Mutating a minibinder against a CPCC domain protein

This site on the cysteine-rich CPCC domain-containing protein from a Clostridiales bacterium poses a problem of mixed chemistry. Acidic loops and an arginine-rich helical region flank a few exposed hydrophobic side chains, so a binder must cover the greasy patches while accommodating charges of both signs. All structures and binding effects here are inferred by computation, not observed.

The target sequence is MNIGIECPVCGRDKFEDFSDLDSCSVCGWKINVVQYDDHDYSNGNNALSVNECKLEWSLLNNEKTKDTAQKLKSEFTEAMHGLRREFREKGRIKSGMTCDEIRQREIKEREGYVERLEELNKA

The starting binder, an 86-residue helical miniprotein, is MLNKSEFSIGANVFALLANLFFQGGLDDDELKEVLKEIKENHPDKLKKFKEFMNSDEAREFVEEFKDKGYDELKDKLKEFIEEILS

Structure prediction before any mutation:
Amino acid sequence: MNIGIECPVCGRDKFEDFSDLDSCSVCGWKINVVQYDDHDYSNGNNALSVNECKLEWSLLNNEKTKDTAQKLKSEFTEAMHGLRREFREKGRIKSGMTCDEIRQREIKEREGYVERLEELNKA
Amino acid sequence: MLNKSEFSIGANVFALLANLFFQGGLDDDELKEVLKEIKENHPDKLKKFKEFMNSDEAREFVEEFKDKGYDELKDKLKEFIEEILS
């Protein structure tokens, strides 16, 4: 019985295989073999790791935390879009700026966001 | 002099593979456009890419390179792209 690849974050959708390069229709997780095989791998095409996405998903679906979690997610999403816009305005290969430099800034944003989610989860 | 289509396929496959490890220069819409372009113009290369992504070689590649920085990953991806597209 061929079952495809179940979304590791929400369990509510399936992908055909790892070449699908699509998003879960329920939670938005993009299929990614690196992050599927290593649930702690951050900053792929999903900024959050699978485990971080599970934390986020749980808070978004909890009546006590969902409004705050949605606000934090919106702020994080806007920050990440701002970084990508900055990268595009400087061009793809801008002297003095590399993919590693942008990656480090994205990591910092993600770590701050995850810390806030962890604080919300403990409250 | 340079064939845009041929360089586009190599650059596009690089972007797809690099996006697995970090959020390179492509957003979701750009990634979908890259896949559409490969599907329309290079279906045999898309088939090779899909076979690679579902292979044991891809899993070994993931394990070896998931902690590399961009410059080191870039060099290794160029080698793999040449093999995948051959």
């Amino acid at each position: 019985m061929n079952i495809g690849i179940e979304c590791p974050v929400c369990g509510r959708d399936k992908f055909e295989d790892f070449s699908d390069l699509d998003s879960c229709s329920v939670c938005g997780w993009k299929i990614n073999v690196v992050q599927y095989d290593d649930h702690d791998y951050s900053n792929g095409n999903n900024a959050l790791s699978v485990n971080e996405c599970k934390l986020e998903w749980s808070l978004l679906n909890n009546e006590k935390t969902k409004d705050t979690a949605q606000k934090l997610k919106s702020e994080f999403t806007e920050a990440m879009h701002g970084l990508r816009r900055e990268f595009r305005e400087k061009g793809r290969i801008k002297s003095g700026m590399t993919c590693d430099e942008i990656r480090q800034r994205e990591i910092k944003e993600r770590e701050g966001y995850v810390e806030r989610l962890e604080e919300l989860n403990k409250a | 002099m340079l064939n845009k289509s041929e360089f586009s396929i190599g650059a596009n496959v690089f972007a797809l593979l690099a996006n697995l490890f970090f959020q390179g220069g492509l957003d979701d819409d750009e990634l979908k456009e890259v896949l559409k372009e490969i599907k329309e113009n290079h279906p045999d290369k898309l088939k090779k890419f899909k076979e690679f992504m579902n292979s044991d070689e891809a899993r070994e590649f993931v394990e070896e390179f998931k902690d590399k920085g961009y410059d080191e990953l870039k060099d290794k991806l160029k080698e793999f792209i040449e093999e995948i597209l051959s």

A script chooses the mutations, all in the binder. Each mutant is built on and compared with the template, the best design so far.

We begin with F22Y/L46F/F65Y. F22, in a loop, rests against target R103 and makes a backbone hydrogen bond with target N43; L46 and F65 have no steady partner. The predicted verdict is an improved binder, which becomes the template. Y22 lies against target C99 and R103, F46 grazes target S19, and binder K50 gains a salt bridge to target D17. The credit cannot be divided.

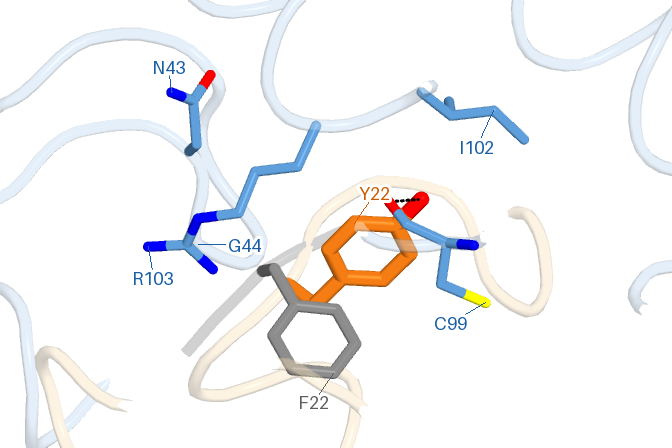
F22Y near target N43, C99 and R103, with the old side chain gray, the new one orange and target residues blue. In every panel, a dashed line is a polar contact in that particular model; only those that persist from model to model count as bonds in the text.

In L16Y/F21M/N54Y, L16 grazes target L21, F21 covers target V34, and N54 hydrogen-bonds to the backbone of target F18. Next to the template, this mutant is predicted to bind far worse. It finds no reliable placement, so the cause is unresolved.

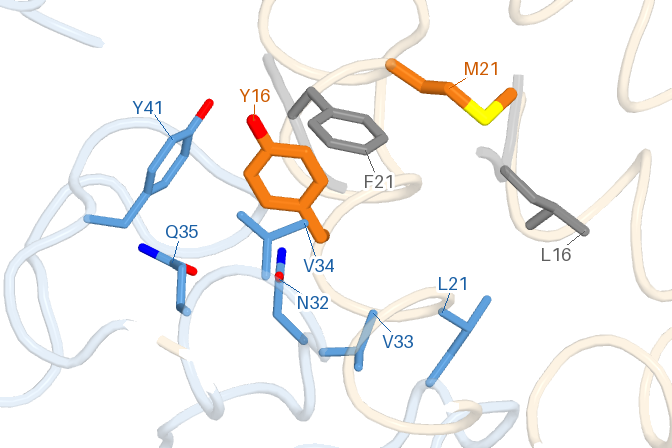
F21M and L16Y laid onto the template's pose, near target L21, V34 and Y41.

L16M alone changes that first-helix leucine at the edge of target L21. Adding it is expected to weaken binding. Methionine makes fuller contact with the target leucine, but binder F21 and Q23 lose backbone hydrogen bonds to target R103 and N43, suggesting a local gain paid for nearby.

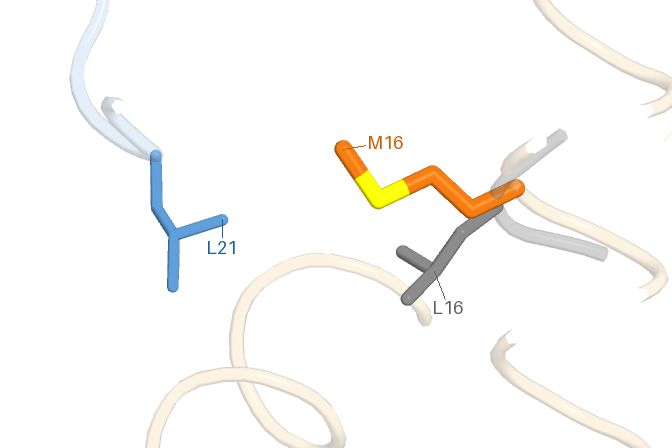
L16M beside target L21.

N19S/G24V/V62W alters a backbone hydrogen-bonding partner of target N45, a loop glycine skimming target R84, F87 and E106, and a valine against target V34. The computed verdict is a severely impaired binder, with no dependable pose. Extra bulk at 24 or 62 may crowd the interface.

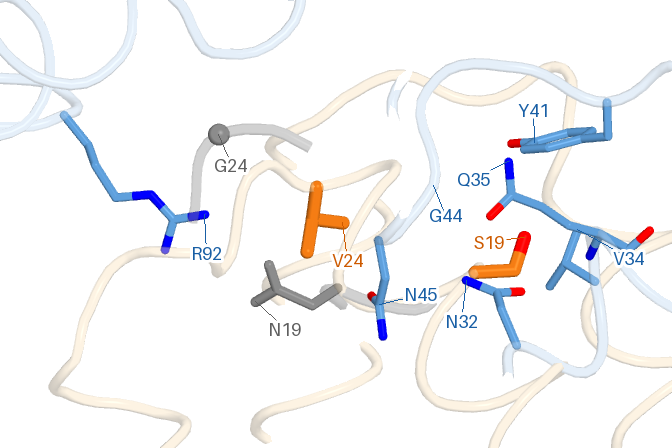
G24V and N19S laid onto the template's pose, near target N32, G44 and N45.

L20E replaces a leucine that leans on target N32 and hydrogen-bonds to it through the backbone. Against the template, predicted binding is far worse, and the complex cannot be placed with confidence. A carboxylate here probably pays too much for shedding its water.

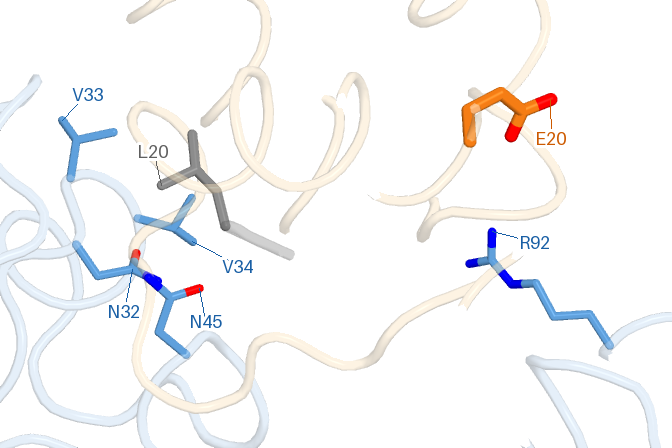
L20E laid onto the template's pose, near target N32, V33 and V34.

E63K reverses a charge on the fourth helix that has no steady target contact. It is expected to tighten binding and is carried forward. K63 has no partner either, but the binder's G24 and G25 backbones now bond to target R84 and R88, and its K32 meets target L21, while some other backbone bonds go. Less repulsion from the acidic target is one possible explanation.

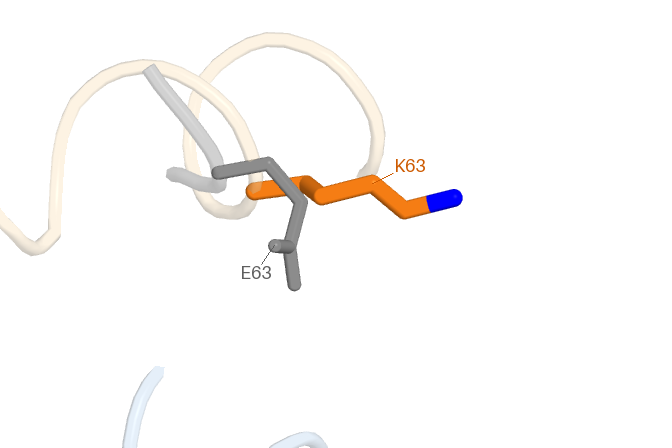
E63K, with no target residue close enough to draw.

F21R/Y22R/N54S changes the rings against target V34 and R103, plus the asparagine holding the target F18 backbone. The modelled verdict is a badly impaired binder, without a trustworthy pose. Arginine seems ill suited to covering a valine or facing another arginine, though neither substitution is tested alone.

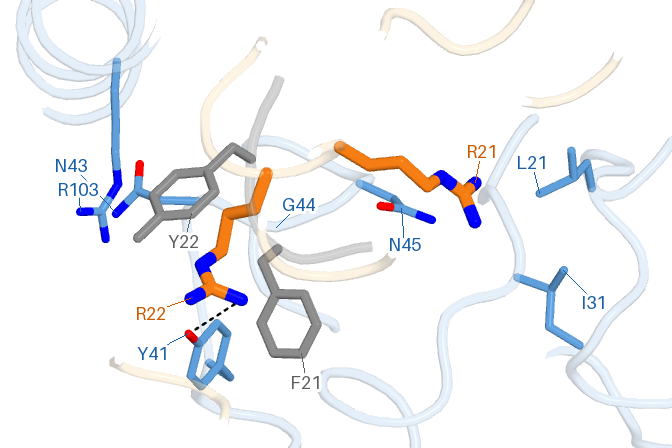
Y22R and F21R near target Y41, N43 and R103.

In E30D/N54H/R59Q, E30 and R59 form salt bridges with target R88 and D37, and N54 lies against target D17. Relative to the template, the mutant is predicted to bind far worse. No convincing complex emerges, perhaps because charge pairs on opposite sides are disturbed together.

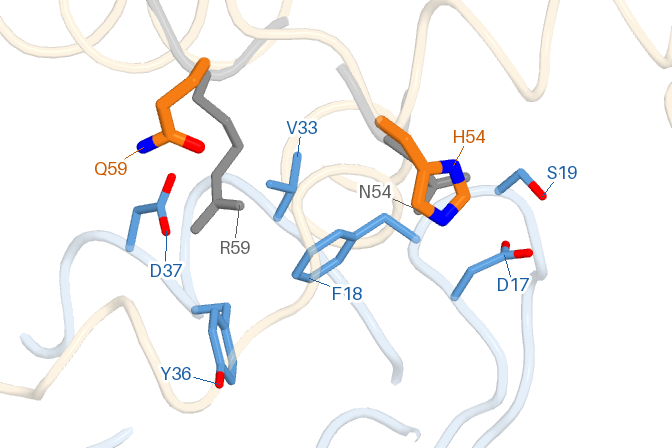
R59Q and N54H laid onto the template's pose, near target D17, F18 and D37.

N19D/F21Y/R59I involves the binder's contacts with target N45, V34 and D37, respectively. These mutations are expected to weaken binding greatly, and the pose is again uncertain. Isoleucine cannot form a salt bridge, but either other change could also be responsible.

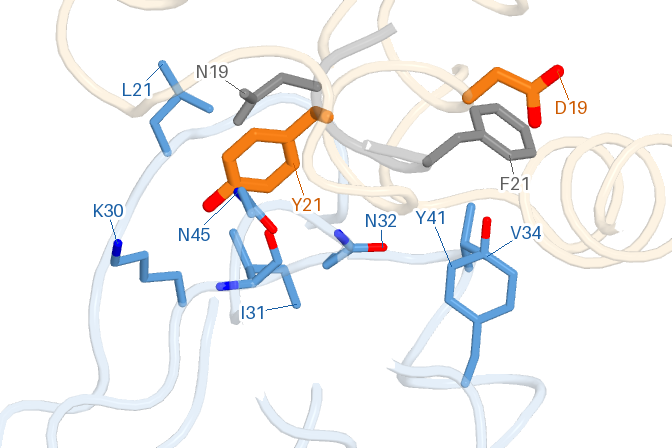
F21Y and N19D laid onto the template's pose, near target V34, Y41 and N45.

D28T/E30Q/K39R changes second-helix residues that form salt bridges with target K30, R88 and D20, in that order. The predicted verdict is a much poorer binder. T28 manages a hydrogen bond to target K30, while Q30 and R39 have no lasting partner. Neutral groups seem poor substitutes for these acids.

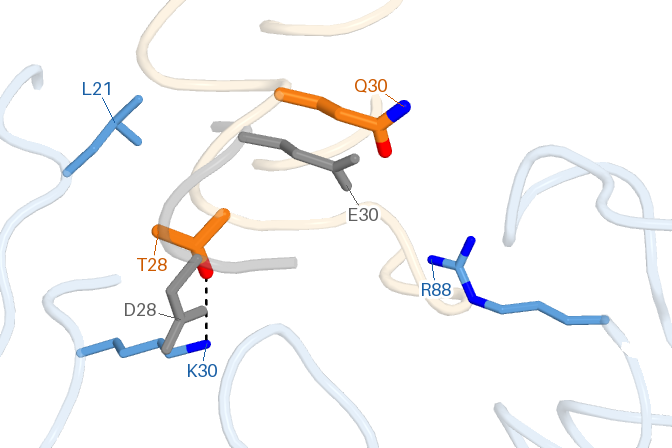
D28T and E30Q near target K30 and R88.

K66R swaps a fourth-helix lysine that pairs with target D38 and lies against target Y41. Compared with the template, it is predicted to bind worse. Arginine keeps both interactions, while binder Q23 loses touch with target N45 and E106. The local contacts do not explain the decline.

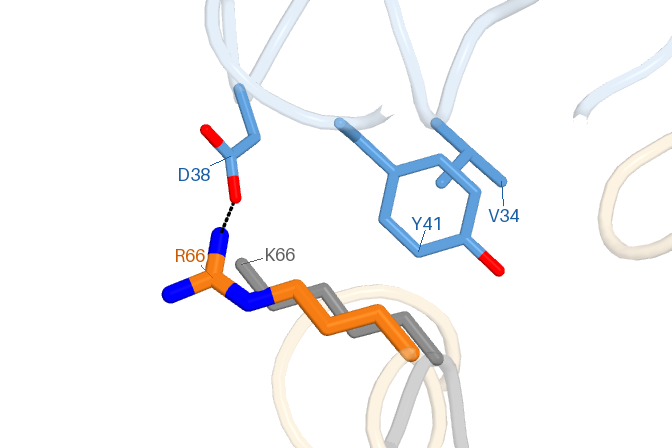
K66R near target D38 and Y41.

In N19E/G24Y/Y70V, the N19 and G24 backbones bond to target N45 and R84, and Y70 touches target M97. Adding these mutations is expected to make binding much weaker. The binder shifts, both bonds disappear, and its F21 leaves target V34. Position 24 may lack room for a ring.

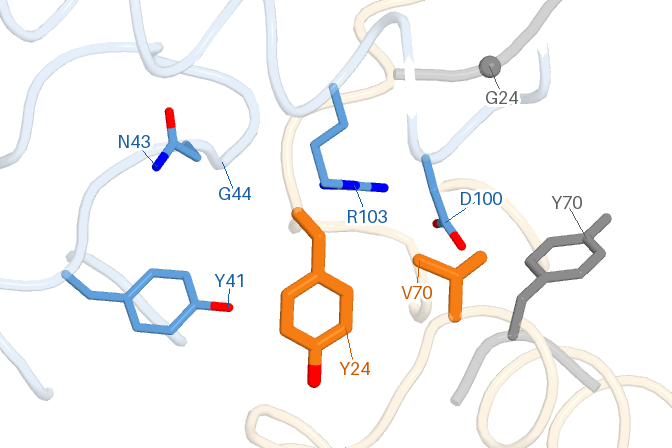
G24Y and Y70V near target D100 and R103, with the old binder laid onto the new pose.

F14L/F49Y/I81V alters F49, which rests on target S19, and two residues without steady target contacts. The computed verdict is an improved binder, our new template. Y49 stays on target S19, while binder Y22 now lies against target G44 and R84 and hydrogen-bonds to the arginine. Some first-helix contacts are lost. Repacking within the binder may reposition the loop, but no single mutation can be credited.

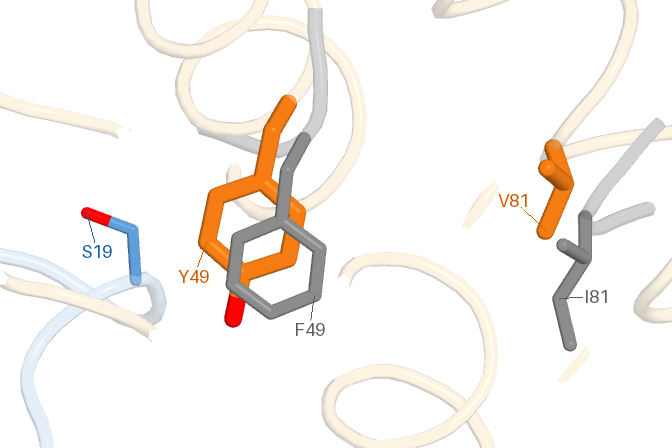
F49Y and I81V, with target S19 shown.

In L26G/N54S/K66R, L26 brushes target R88, N54 holds the target F18 backbone, and K66 pairs with target D38. Beside the template, this mutant is predicted to bind far worse. The pose moves, S54 loses contact, R66 only skims its partners, and binder Y22 leaves target R84. Serine may be too short, although K66R was already unfavorable alone.

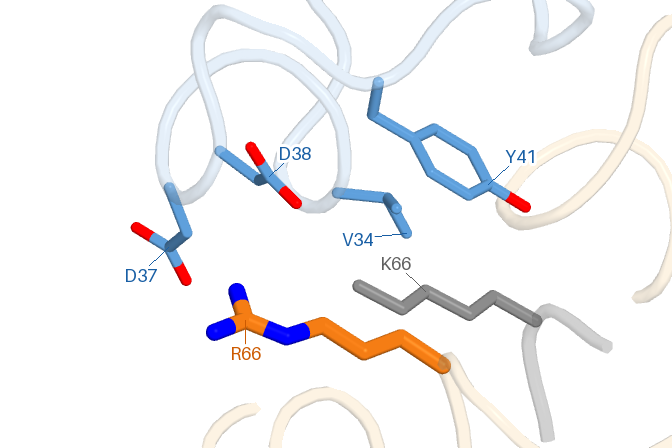
K66R near target V34, D38 and Y41.

K32G removes a second-helix side chain lying against target L21. It is expected to weaken binding sharply. Glycine scarcely reaches the leucine, and binder Y22 loses its hydrogen bonds to target R84 and E106. Lysine's aliphatic stem probably supplies useful cover, and glycine may also loosen the helix.

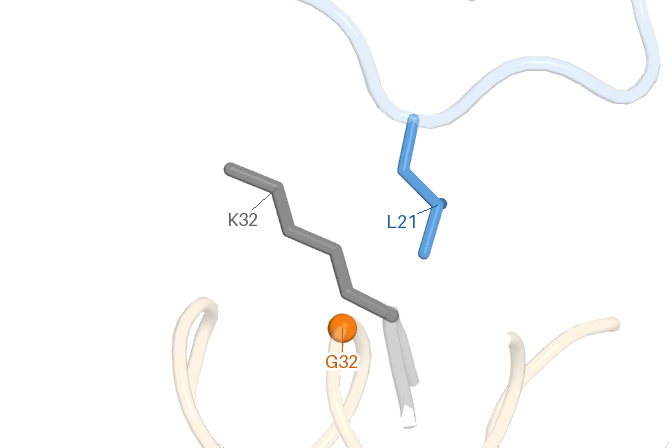
K32G beside target L21.

Y49H changes the third-helix ring on target S19. The modelled verdict is a strongly impaired binder. Histidine hydrogen-bonds to that serine's backbone, but binder Y22 comes away from target G44 and R84. The larger ring of phenylalanine or tyrosine may seat the binder better.

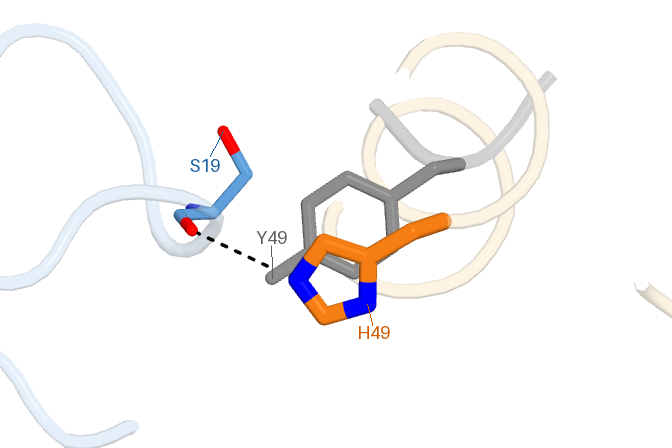
Y49H beside target S19.

K50E reverses a lysine that forms salt bridges with target E16 and D17. Next to the template, it is predicted to bind worse. Glutamate still touches target S19 but sits close to target D17, so attraction presumably becomes repulsion. Binder Y22 also lets go of target R84.

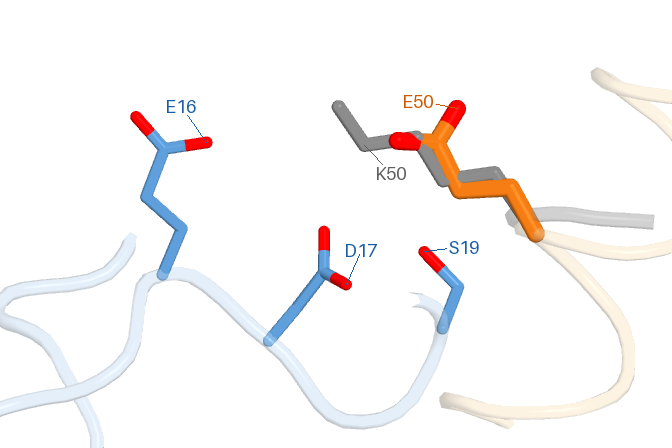
K50E near target E16, D17 and S19.

In D27Y/E30D/K66R, D27 grazes target R88 and R92, E30 pairs with target R92, and K66 with target D38. Together the mutations are expected to make binding far weaker. In a shifted pose, D30 pairs with target R88, and Y27 contacts target R84 while binder Y22 loses it. The two tyrosines may compete.

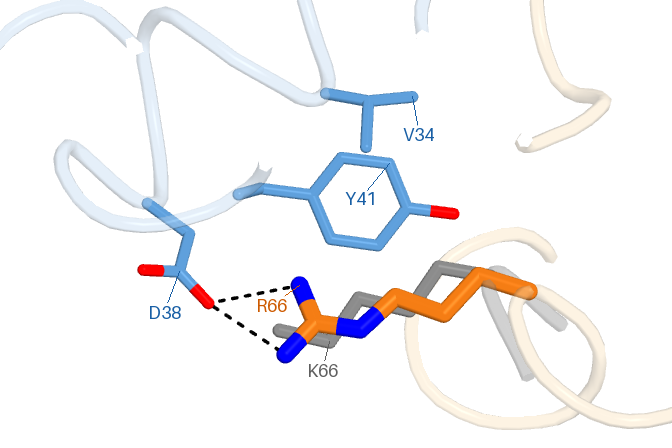
K66R with target V34, D38 and Y41.

K66Q neutralizes the lysine that engages target D38 and Y41. The predicted verdict is a severely impaired binder. Glutamine offers target D38 a hydrogen bond in place of the salt bridge, and binder Y22 slips off target G44 and R84. Charge probably matters here, though arginine's result suggests shape does too.

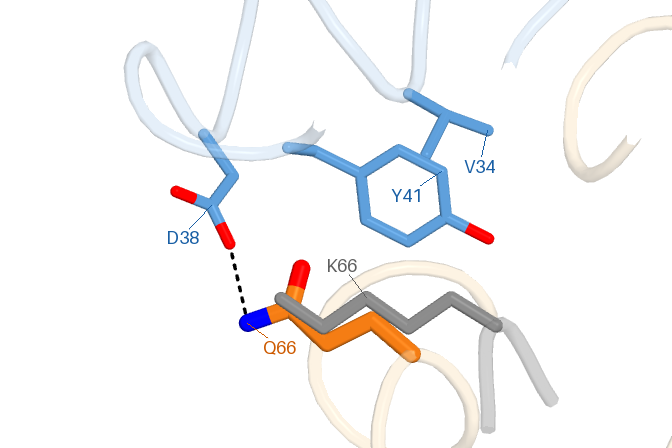
K66Q near target D38 and Y41.

The best design overall carries F14L/F22Y/L46F/F49Y/E63K/F65Y/I81V. It has a confidently modelled interface and is predicted to bind far better than the start.

Its sequence is MLNKSEFSIGANVLALLANLFYQGGLDDDELKEVLKEIKENHPDKFKKYKEFMNSDEAREFVKEYKDKGYDELKDKLKEFVEEILS

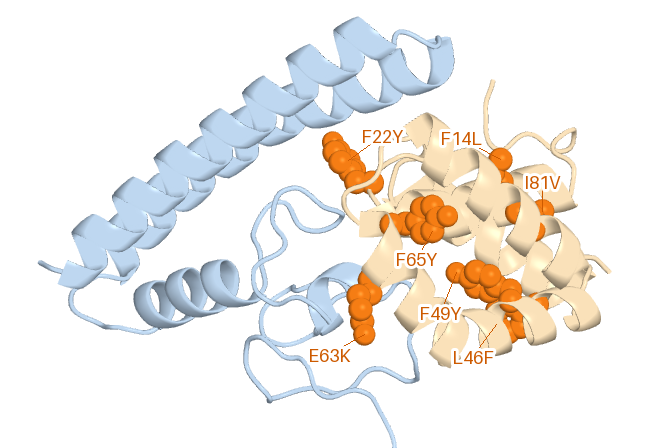
The final complex, target pale blue and binder pale orange, with side chains that differ from the start as orange spheres.

The predictions favor positive binder residues opposite the target's acids, with K50 facing E16 and D17, R59 facing D37, and K66 facing D38. The binder's acids D28 and E30 answer target K30 and R92. Nonpolar cover comes from binder F21 and V62 over target V34, K32 and L35 over target L21, and Y49 and M53 over target S19, while binder N54 holds the target F18 backbone. Tyrosine at binder position 22 lies against target G44, R84, F87 and E106 and hydrogen-bonds to the charged pair, an arrangement disrupted in every mutant of this design.

Single mutations argue for keeping leucine at binder positions 16 and 20, a large aromatic ring at 49, and lysine at 32, 50, 63 and 66. Avoid acids at 20, 50 and 63, glycine at 32, and even the conservative arginine at 66. Evidence for retaining G24, F21, N54, R59 and the second-helix acids is less direct, since they change only in combinations. Across the site, the predictions favor preserving the whole fit over gaining one new contact.